# Minibinder variants against a rubrerythrin family protein

The target was a rubrerythrin family protein from Eubacteriales.

Target sequence: MEWTDSETRHHLMQAFFMESQAHSRYAFAALQAEQGGLEVVRRCFAAAAAQEEVHARAFYRLLAPCAGQILPLEGCCAVSGGGGILAMLREAGQSEREEFQRPYTRWAEAARGEGCPEAGALFAAVAGAEALHGETFDRLAQALEDGCLFVAEEPVEWVCLECGHVLWSRGAPARCPVCSRPQGYFCRREHGPSAVDGQHIQKTDAERECYALK

Starting binder sequence: SLKEIKFQAKELAGTIQSVIDSSENIASGKLGEGDQKDIKKLIRGDLRFAKYQAKDLKESIDEYLKSL

Modelled complex:
């Protein structure tokens, strides 16, 4: 199949568009989370926004064979309803699954079938990153929905995202004892910056008992 | 000990102050309906935490008074 006749060229342009506008929408969501005092949420949206920009550049680079052309673009872009931070998290989680992860998975298969293995590999890799975005947004949304963003029924580790202080408690303190940042700067340590993908989620009860300060 | 009671009282006071500040923010009339619902969920979490803190403080006070 000729490159100029491939669906993959259209998929690459569409992905560039979707990533570029998602970058902006997540940057806006980060500002709203900041205004609401929820730094843990702000950082998640800010990180996702930065990654969407990197994804947009990667897709755009694969369009280099089309240099000098103006490619037509068709599509829809949802306008957020403005229902608060919970609504933003739920909308973002759904968007990551339906508007990014699923289409990119299909476009990866199409690219391989059209003899575009570099594009196929990129779509598959980015689909994985979008799935992780969705999982993060869903987790925060559920914690906020349940009133558990900063409190737990049993003591857990909380980490301050500003200074790295860790404490064992049923709840994140109103002020960090080290840097004085407010409660919104805390998250469960298992989701904090020291986490390596997947490895913190397998901590055993014995390991937690050894670490407990009770 | 009085040192433990002081520490626990300060921690509880901080949590209660957050509830007060959040309640005043809602009462200001400047928040949309979605933002008010979000803040009410945060208040619910703070109140749950305050209950745990108050239990710990009560136990420390009871122990101190018994030692007199």
């Amino acid at each position: 199949m000729e490159w100029t006749d491939s669906e993959t060229r259209h998929h690459l342009m569409q992905a560039f568009f979707m990533e570029s506008q998602a970058h902006s929408r997540y940057a806006f969501a980060a500002l709203q989370a900041e205004q609401g005092g929820l730094e843990v949420v702000r950082r998640c949206f800010a990180a996702a926004a930065a990654q969407e920009e990197v994804h947009a550049r990667a897709f755009y680079r694969l369009l280099a064979p089309c240099a000098g052309q103006i490619l037509p673009l068709e599509g829809c872009c949802a306008v957020s309803g403005g229902g608060g931070i919970l609504a933003m998290l739920r909308e973002a989680g759904q968007s990551e699954r339906e508007e990014f992860q699923r289409p990119y998975t299909r476009w990866a298969e199409a690219a391989r079938g059209e003899g575009c293995p570099e594009a196929g590999a990129l779509f598959a890799a980015v689909a994985g990153a979008e799935a992780l975005h969705g999982e993060t947004f869903d987790r925060l949304a559920q914690a906020l929905e349940d009133g558990c963003l900063f409190v737990a029924e049993e003591p857990v580790e909380w980490v301050c995202l500003e200074c790295g202080h860790v404490l064992w408690s049923r709840g994140a303190p109103a002020r960090c004892p080290v840097c004085s940042r407010p409660q919104g700067y805390f998250c469960r340590r298992e989701h904090g910056p020291s986490a390596v993908d997947g490895q913190h989620i397998q901590k055993t009860d014995a390991e937690r008992e050894c670490y407990a300060l009770k | 000990s009085l040192k433990e009671i002081k520490f626990q009282a300060k921690e509880l006071a901080g949590t209660i102050q957050s509830v007060i500040d959040s309640s005043e923010n809602i009462a200001s009339g400047k928040l949309g309906e979605g933002d008010q619902k979000d803040i009410k969920k945060l208040i619910r979490g703070d109140l749950r935490f305050a209950k745990y803190q108050a239990k710990d403080l009560k136990e420390s006070i009871d122990e101190y008074l018994k030692s007199l």

All structures and binding effects described here were computed by a predictive model, not measured in a laboratory.

## The face of helix 2

The first design carried Tyr52Thr in binder helix 2, where the tyrosine had rested against target Val151 and Arg170. Per the model, the mutation probably left recognition of the target intact, and it was not kept. Thr52 only grazed Arg170, and the binder shifted, gaining contacts on helix 1 while losing some on helix 2. These changes may have offset each other.

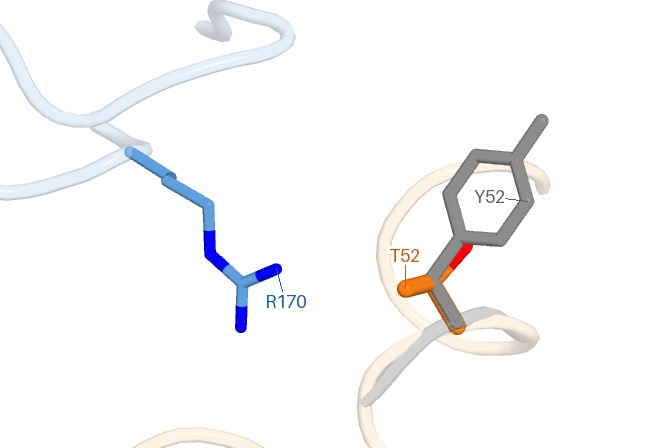
Tyr52Thr near target Arg170, with the old binder laid onto the new pose, the old side chain gray, the new one orange and target residues blue. In every panel, a dashed line is a polar contact in that particular model; the text goes by what most predictions agree on, which may be fewer bonds.

Asp38Glu and Lys41Tyr came next. Binder Asp38 had touched target Gly84 and hydrogen-bonded to the Ile85 backbone, while Lys41 had lain against target Leu86, Leu144 and Glu145. The prediction placed this design far below the parent sequence, the best design up to that point. No reliable binding mode emerged, possibly because the longer acid or the bulky ring fitted poorly.

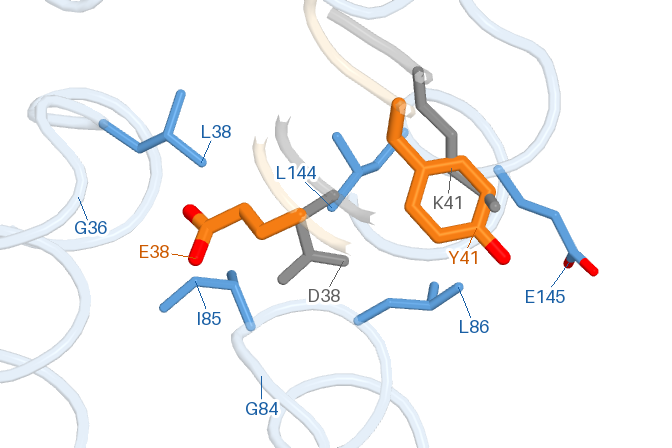
Asp38Glu and Lys41Tyr near target Gly84, Ile85, Leu86, Leu144 and Glu145.

Lys41Asp altered the same lysine, together with Leu42Val at a leucine that had contacted target Leu38, Leu144 and Phe150. The predicted outcome was a loss of affinity, and the binder could not be placed with confidence. The shorter side chains may have covered less of this largely hydrophobic patch, and Asp41 may have repelled target Glu145.

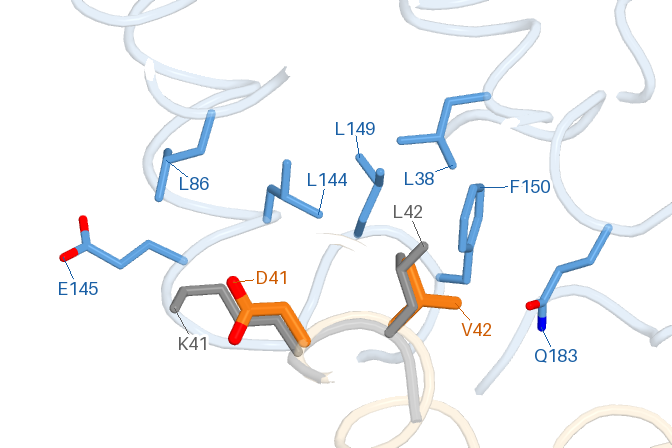
Lys41Asp and Leu42Val near target Leu38, Leu86, Leu144, Glu145 and Phe150.

## Both helices and the connecting loop

Ser22Phe and Ser23Leu replaced helix 1 serines that had no stable contact with the target. The pair left predicted affinity about as it was and was not carried forward. Phe22 brushed target Gln183 and Leu23 remained unengaged, suggesting that both lay outside the main interface. New contacts from binder Asp35 to target Gln32 and from binder Asp38 to target Leu144 brought no evident benefit.

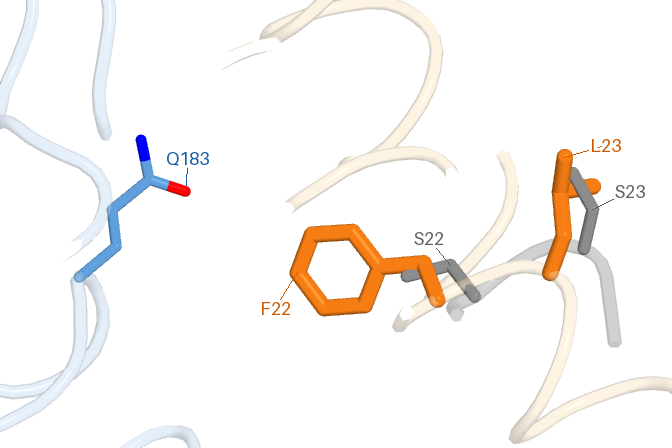
Ser22Phe and Ser23Leu with target Gln183.

Phe49Leu removed a helix 2 ring that had sat against target Val151, Arg170 and Gly171. This variant was predicted to bind far more tightly than the parent sequence and took its place. Leu49 still touched Val151 and Arg170, but the binder shifted. Its Gln17 reached target Ala174, its Ser18 hydrogen-bonded to target Gln183, and its Asp21 formed a salt bridge with target Arg175, while binder Asp38 and Lys41 lost some packing. The smaller side chain may have let helix 1 settle onto the target.

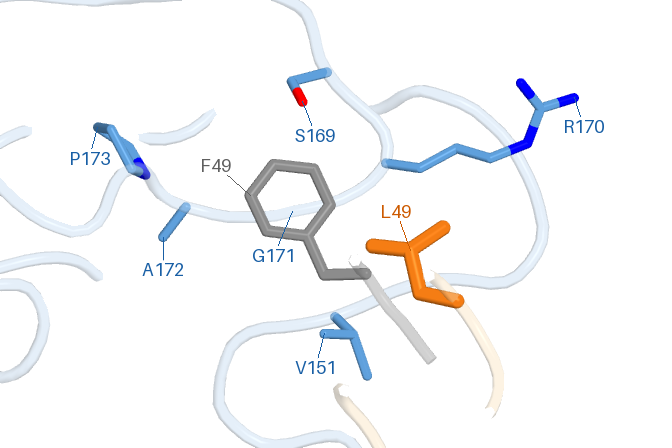
Phe49Leu near target Val151, Arg170 and Gly171.

Leu31Pro in the binder loop was combined with Arg44Asn in helix 2. Leu31 had lightly touched target Gln35 and Gly36, and Arg44 had grazed target Glu145. According to the model, the pair probably impaired recognition. Neither new residue held a contact, and the binder moved, regaining the earlier helix 2 packing but losing the contacts of its Gln17, Ser18 and Asp21. That exchange suggested the helix 1 contacts were worth more.

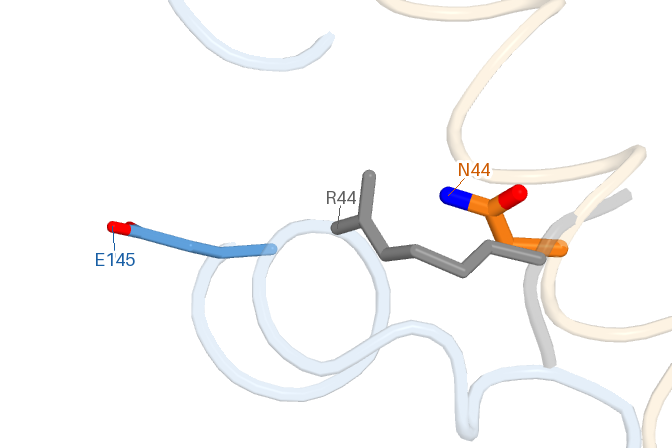
Arg44Asn with target Glu145.

The next design joined Asn25Leu in helix 1 with Tyr52Val. Asn25 had hydrogen-bonded to the backbone of target Gly36, and Tyr52 had both packed against and hydrogen-bonded to target Arg170. Modelling placed this design above the parent sequence, and both mutations were kept. Leu25 lay against Gly36, while Val52 scarcely reached Arg170. Leucine may have suited the exposed surface at a glycine, but neither mutation was tested alone.

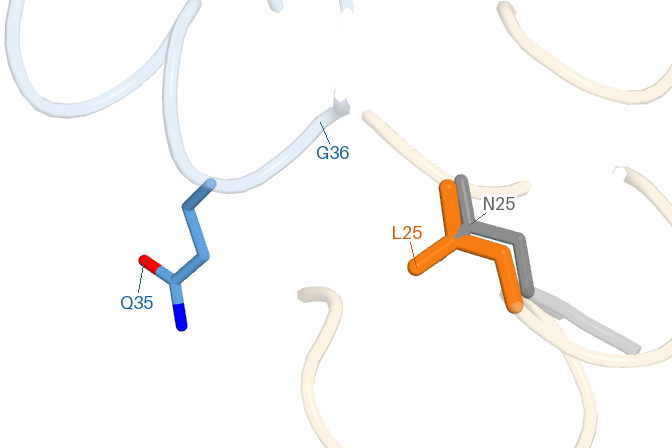
Asn25Leu near target Gln35 and Gly36.

## The start and middle of helix 2

Asp38Met was paired with Gly45Phe. Binder Asp38 now hydrogen-bonded to the backbone of target Ile85 and Leu86 and also touched target Leu144, while Gly45 made glancing contact with target Gly147 and Val151. The predicted outcome was a large loss of affinity, with no dependable placement of the binder. Methionine probably could not replace the hydrogen bonds, and phenylalanine may have lacked room.

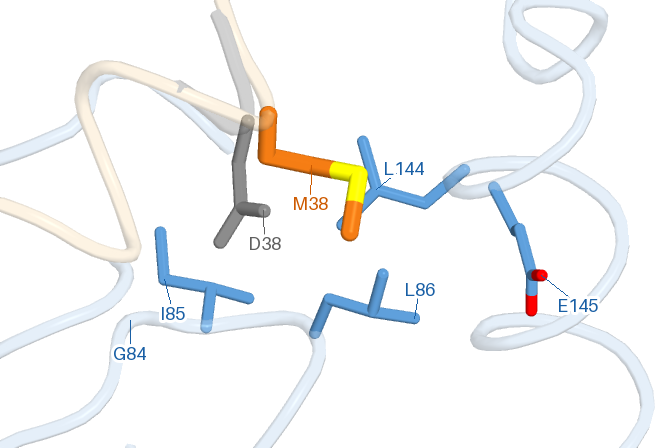
Asp38Met near target Ile85, Leu86 and Leu144, with the variant laid onto the earlier design's pose.

Gly45Lys changed only that glycine, beside target Gly147 and Val151. It sharply weakened predicted affinity, and the model found no convincing complex. Together with the phenylalanine design, this suggested that helix 2 passed too close to the target here to admit a large side chain.

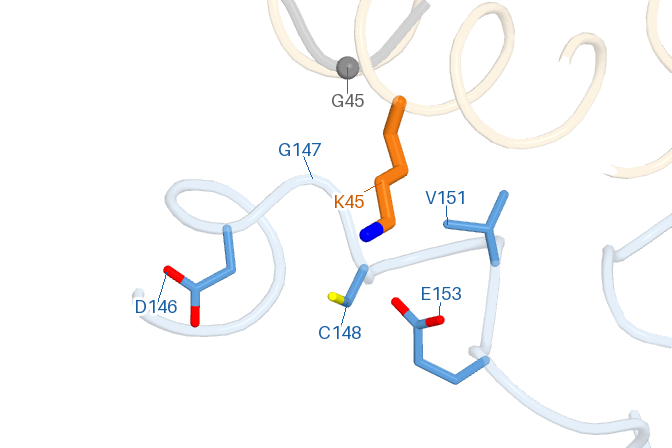
Gly45Lys near target Asp146, Gly147 and Val151.

Lys30Asn, at a loop position with no lasting target contact, accompanied Asp38Leu, which replaced the aspartate bonded to target Ile85 and Leu86. The variant was predicted to bind far more weakly than the parent sequence. Leu38 packed against target Ile85 and Leu144 without those bonds, and binder Lys41 lost contact with target Leu86. The missing carboxylate was the likelier cause, since aspartate suits the free backbone amides at the start of a helix, where Ile85 and Leu86 lay.

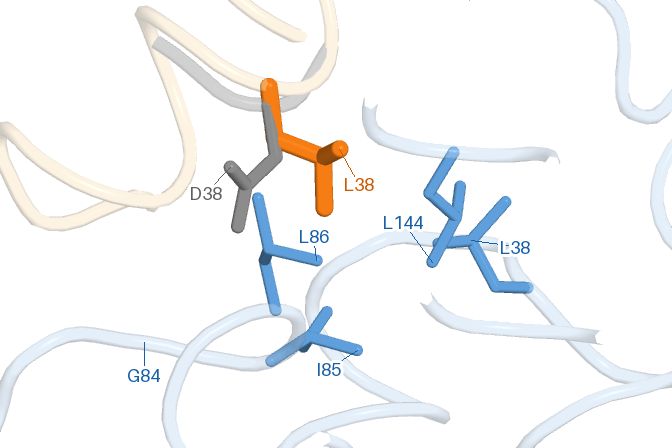
Asp38Leu near target Ile85, Leu86 and Leu144.

Asp35Leu replaced a binder aspartate that had hydrogen-bonded to target Gln32 and the Ile85 backbone. Per the model, recognition was probably unchanged, and the parent sequence was retained. Leu35 rested against target Gln35, Gly84 and Ile85, so nonpolar packing apparently compensated for the lost bonds at this position.

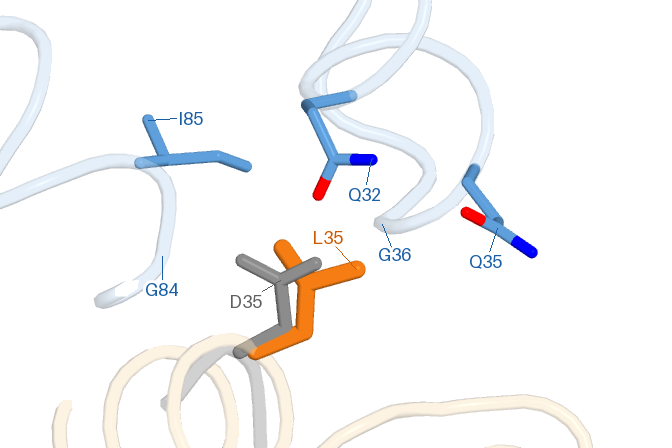
Asp35Leu near target Gln32, Gln35, Gly84 and Ile85.

Asp38Glu was then combined with Leu42Glu. Asp38 had held the target backbone at Ile85 and Leu86, and Leu42 had nestled against target Leu144, Leu149 and Phe150. The computed ranking put this design far below the parent sequence, and its binding mode was uncertain. Burying a charge among those hydrophobic residues was probably costly, and the longer acid at position 38 may have added to the penalty.

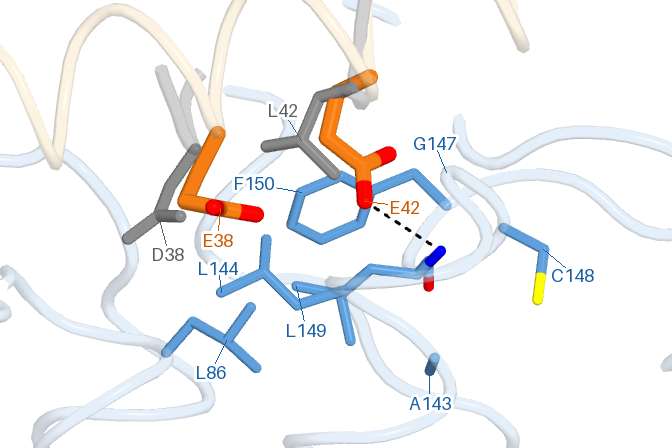
Asp38Glu and Leu42Glu near target Leu86, Leu144, Leu149 and Phe150.

## Contacts along the two helices

Ser18Trp changed the helix 1 serine that had hydrogen-bonded to target Gln183. The predicted result was a large drop in affinity. Trp18 nevertheless kept a hydrogen bond to Gln183 and packed against it and target Ala174, while binder Ile39 and Leu42 gained contacts. The contacts did not explain this result.

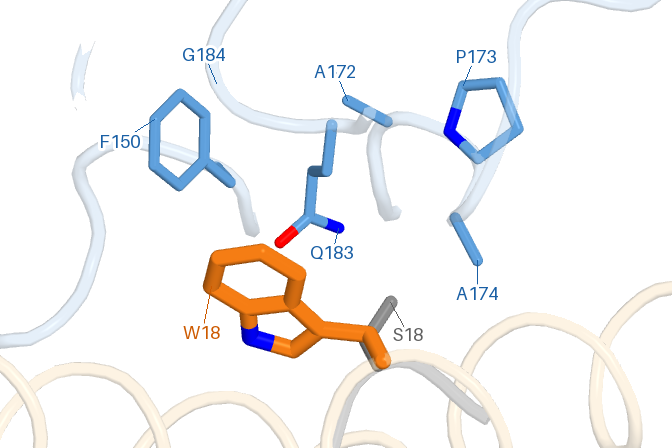
Ser18Trp near target Ala174 and Gln183.

Asp38His and Lys41Ile replaced the aspartate bonded to target Ile85 and Leu86 and the lysine lying against target Leu86 and Glu145. The pair greatly weakened modelled affinity, leaving no trustworthy pose. Histidine may have been unable to mimic the compact carboxylate, and isoleucine offered no positive charge near Glu145.

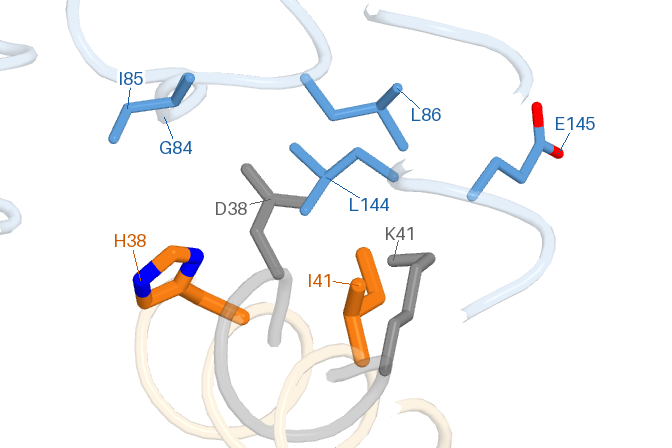
Asp38His and Lys41Ile near target Ile85, Leu86, Leu144 and Glu145.

Glu4Arg and Gly14Ser both lay in helix 1, where Glu4 had made no consistent contact and Gly14 had just reached target Ala174. The variant was predicted to bind more tightly than the parent sequence, and both mutations were kept. Arg4 packed against target Leu213, and Ser14 hydrogen-bonded to the Ala174 backbone. Either or both may have helped secure helix 1.

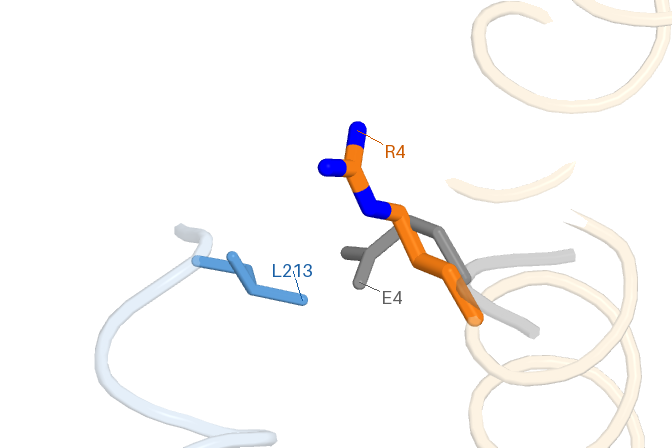
Glu4Arg near target Leu213.

## The whole interface

The best design carried Glu4Arg, Gly14Ser, Asn25Leu, Phe49Leu and Tyr52Val. Its interface was modelled with confidence, and it was predicted to bind far better than the starting design.

Final binder sequence: SLKRIKFQAKELASTIQSVIDSSELIASGKLGEGDQKDIKKLIRGDLRLAKVQAKDLKESIDEYLKSL

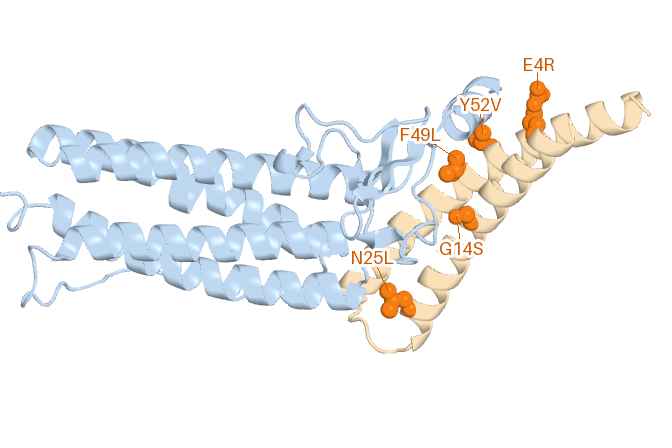
The final complex, with the target pale blue, the binder pale orange and side chains that differ from the start shown as orange spheres.

The predictions favored a binder that engaged the target with both helices. On helix 2, they favored Asp38 against the backbone of target Ile85 and Leu86, Lys41 beside target Glu145, and a hydrophobic Leu42 against target Leu144, Leu149 and Phe150, although these positions were only changed in paired mutations. Single mutations supported glycine over lysine at binder position 45 and leucine over phenylalanine at 49. Binder Arg48 and Asp56 added polar links to target Asp146 and Arg170, respectively, while binder positions 35 and 52 tolerated substitution.

On helix 1, the favored arrangement had a small, polar Ser18 at target Gln183, Gln17 at target Ala174, an acidic Asp21 at target Arg175, and Phe7 against target Cys210 and Tyr211. Binder Arg4 with Ser14, and Leu25 with Val52, were favored as pairs. The predictions argued against replacing binder Asp38, placing acids at 41 or 42, adding bulk at 18 or 45, and combining Pro31 with Asn44.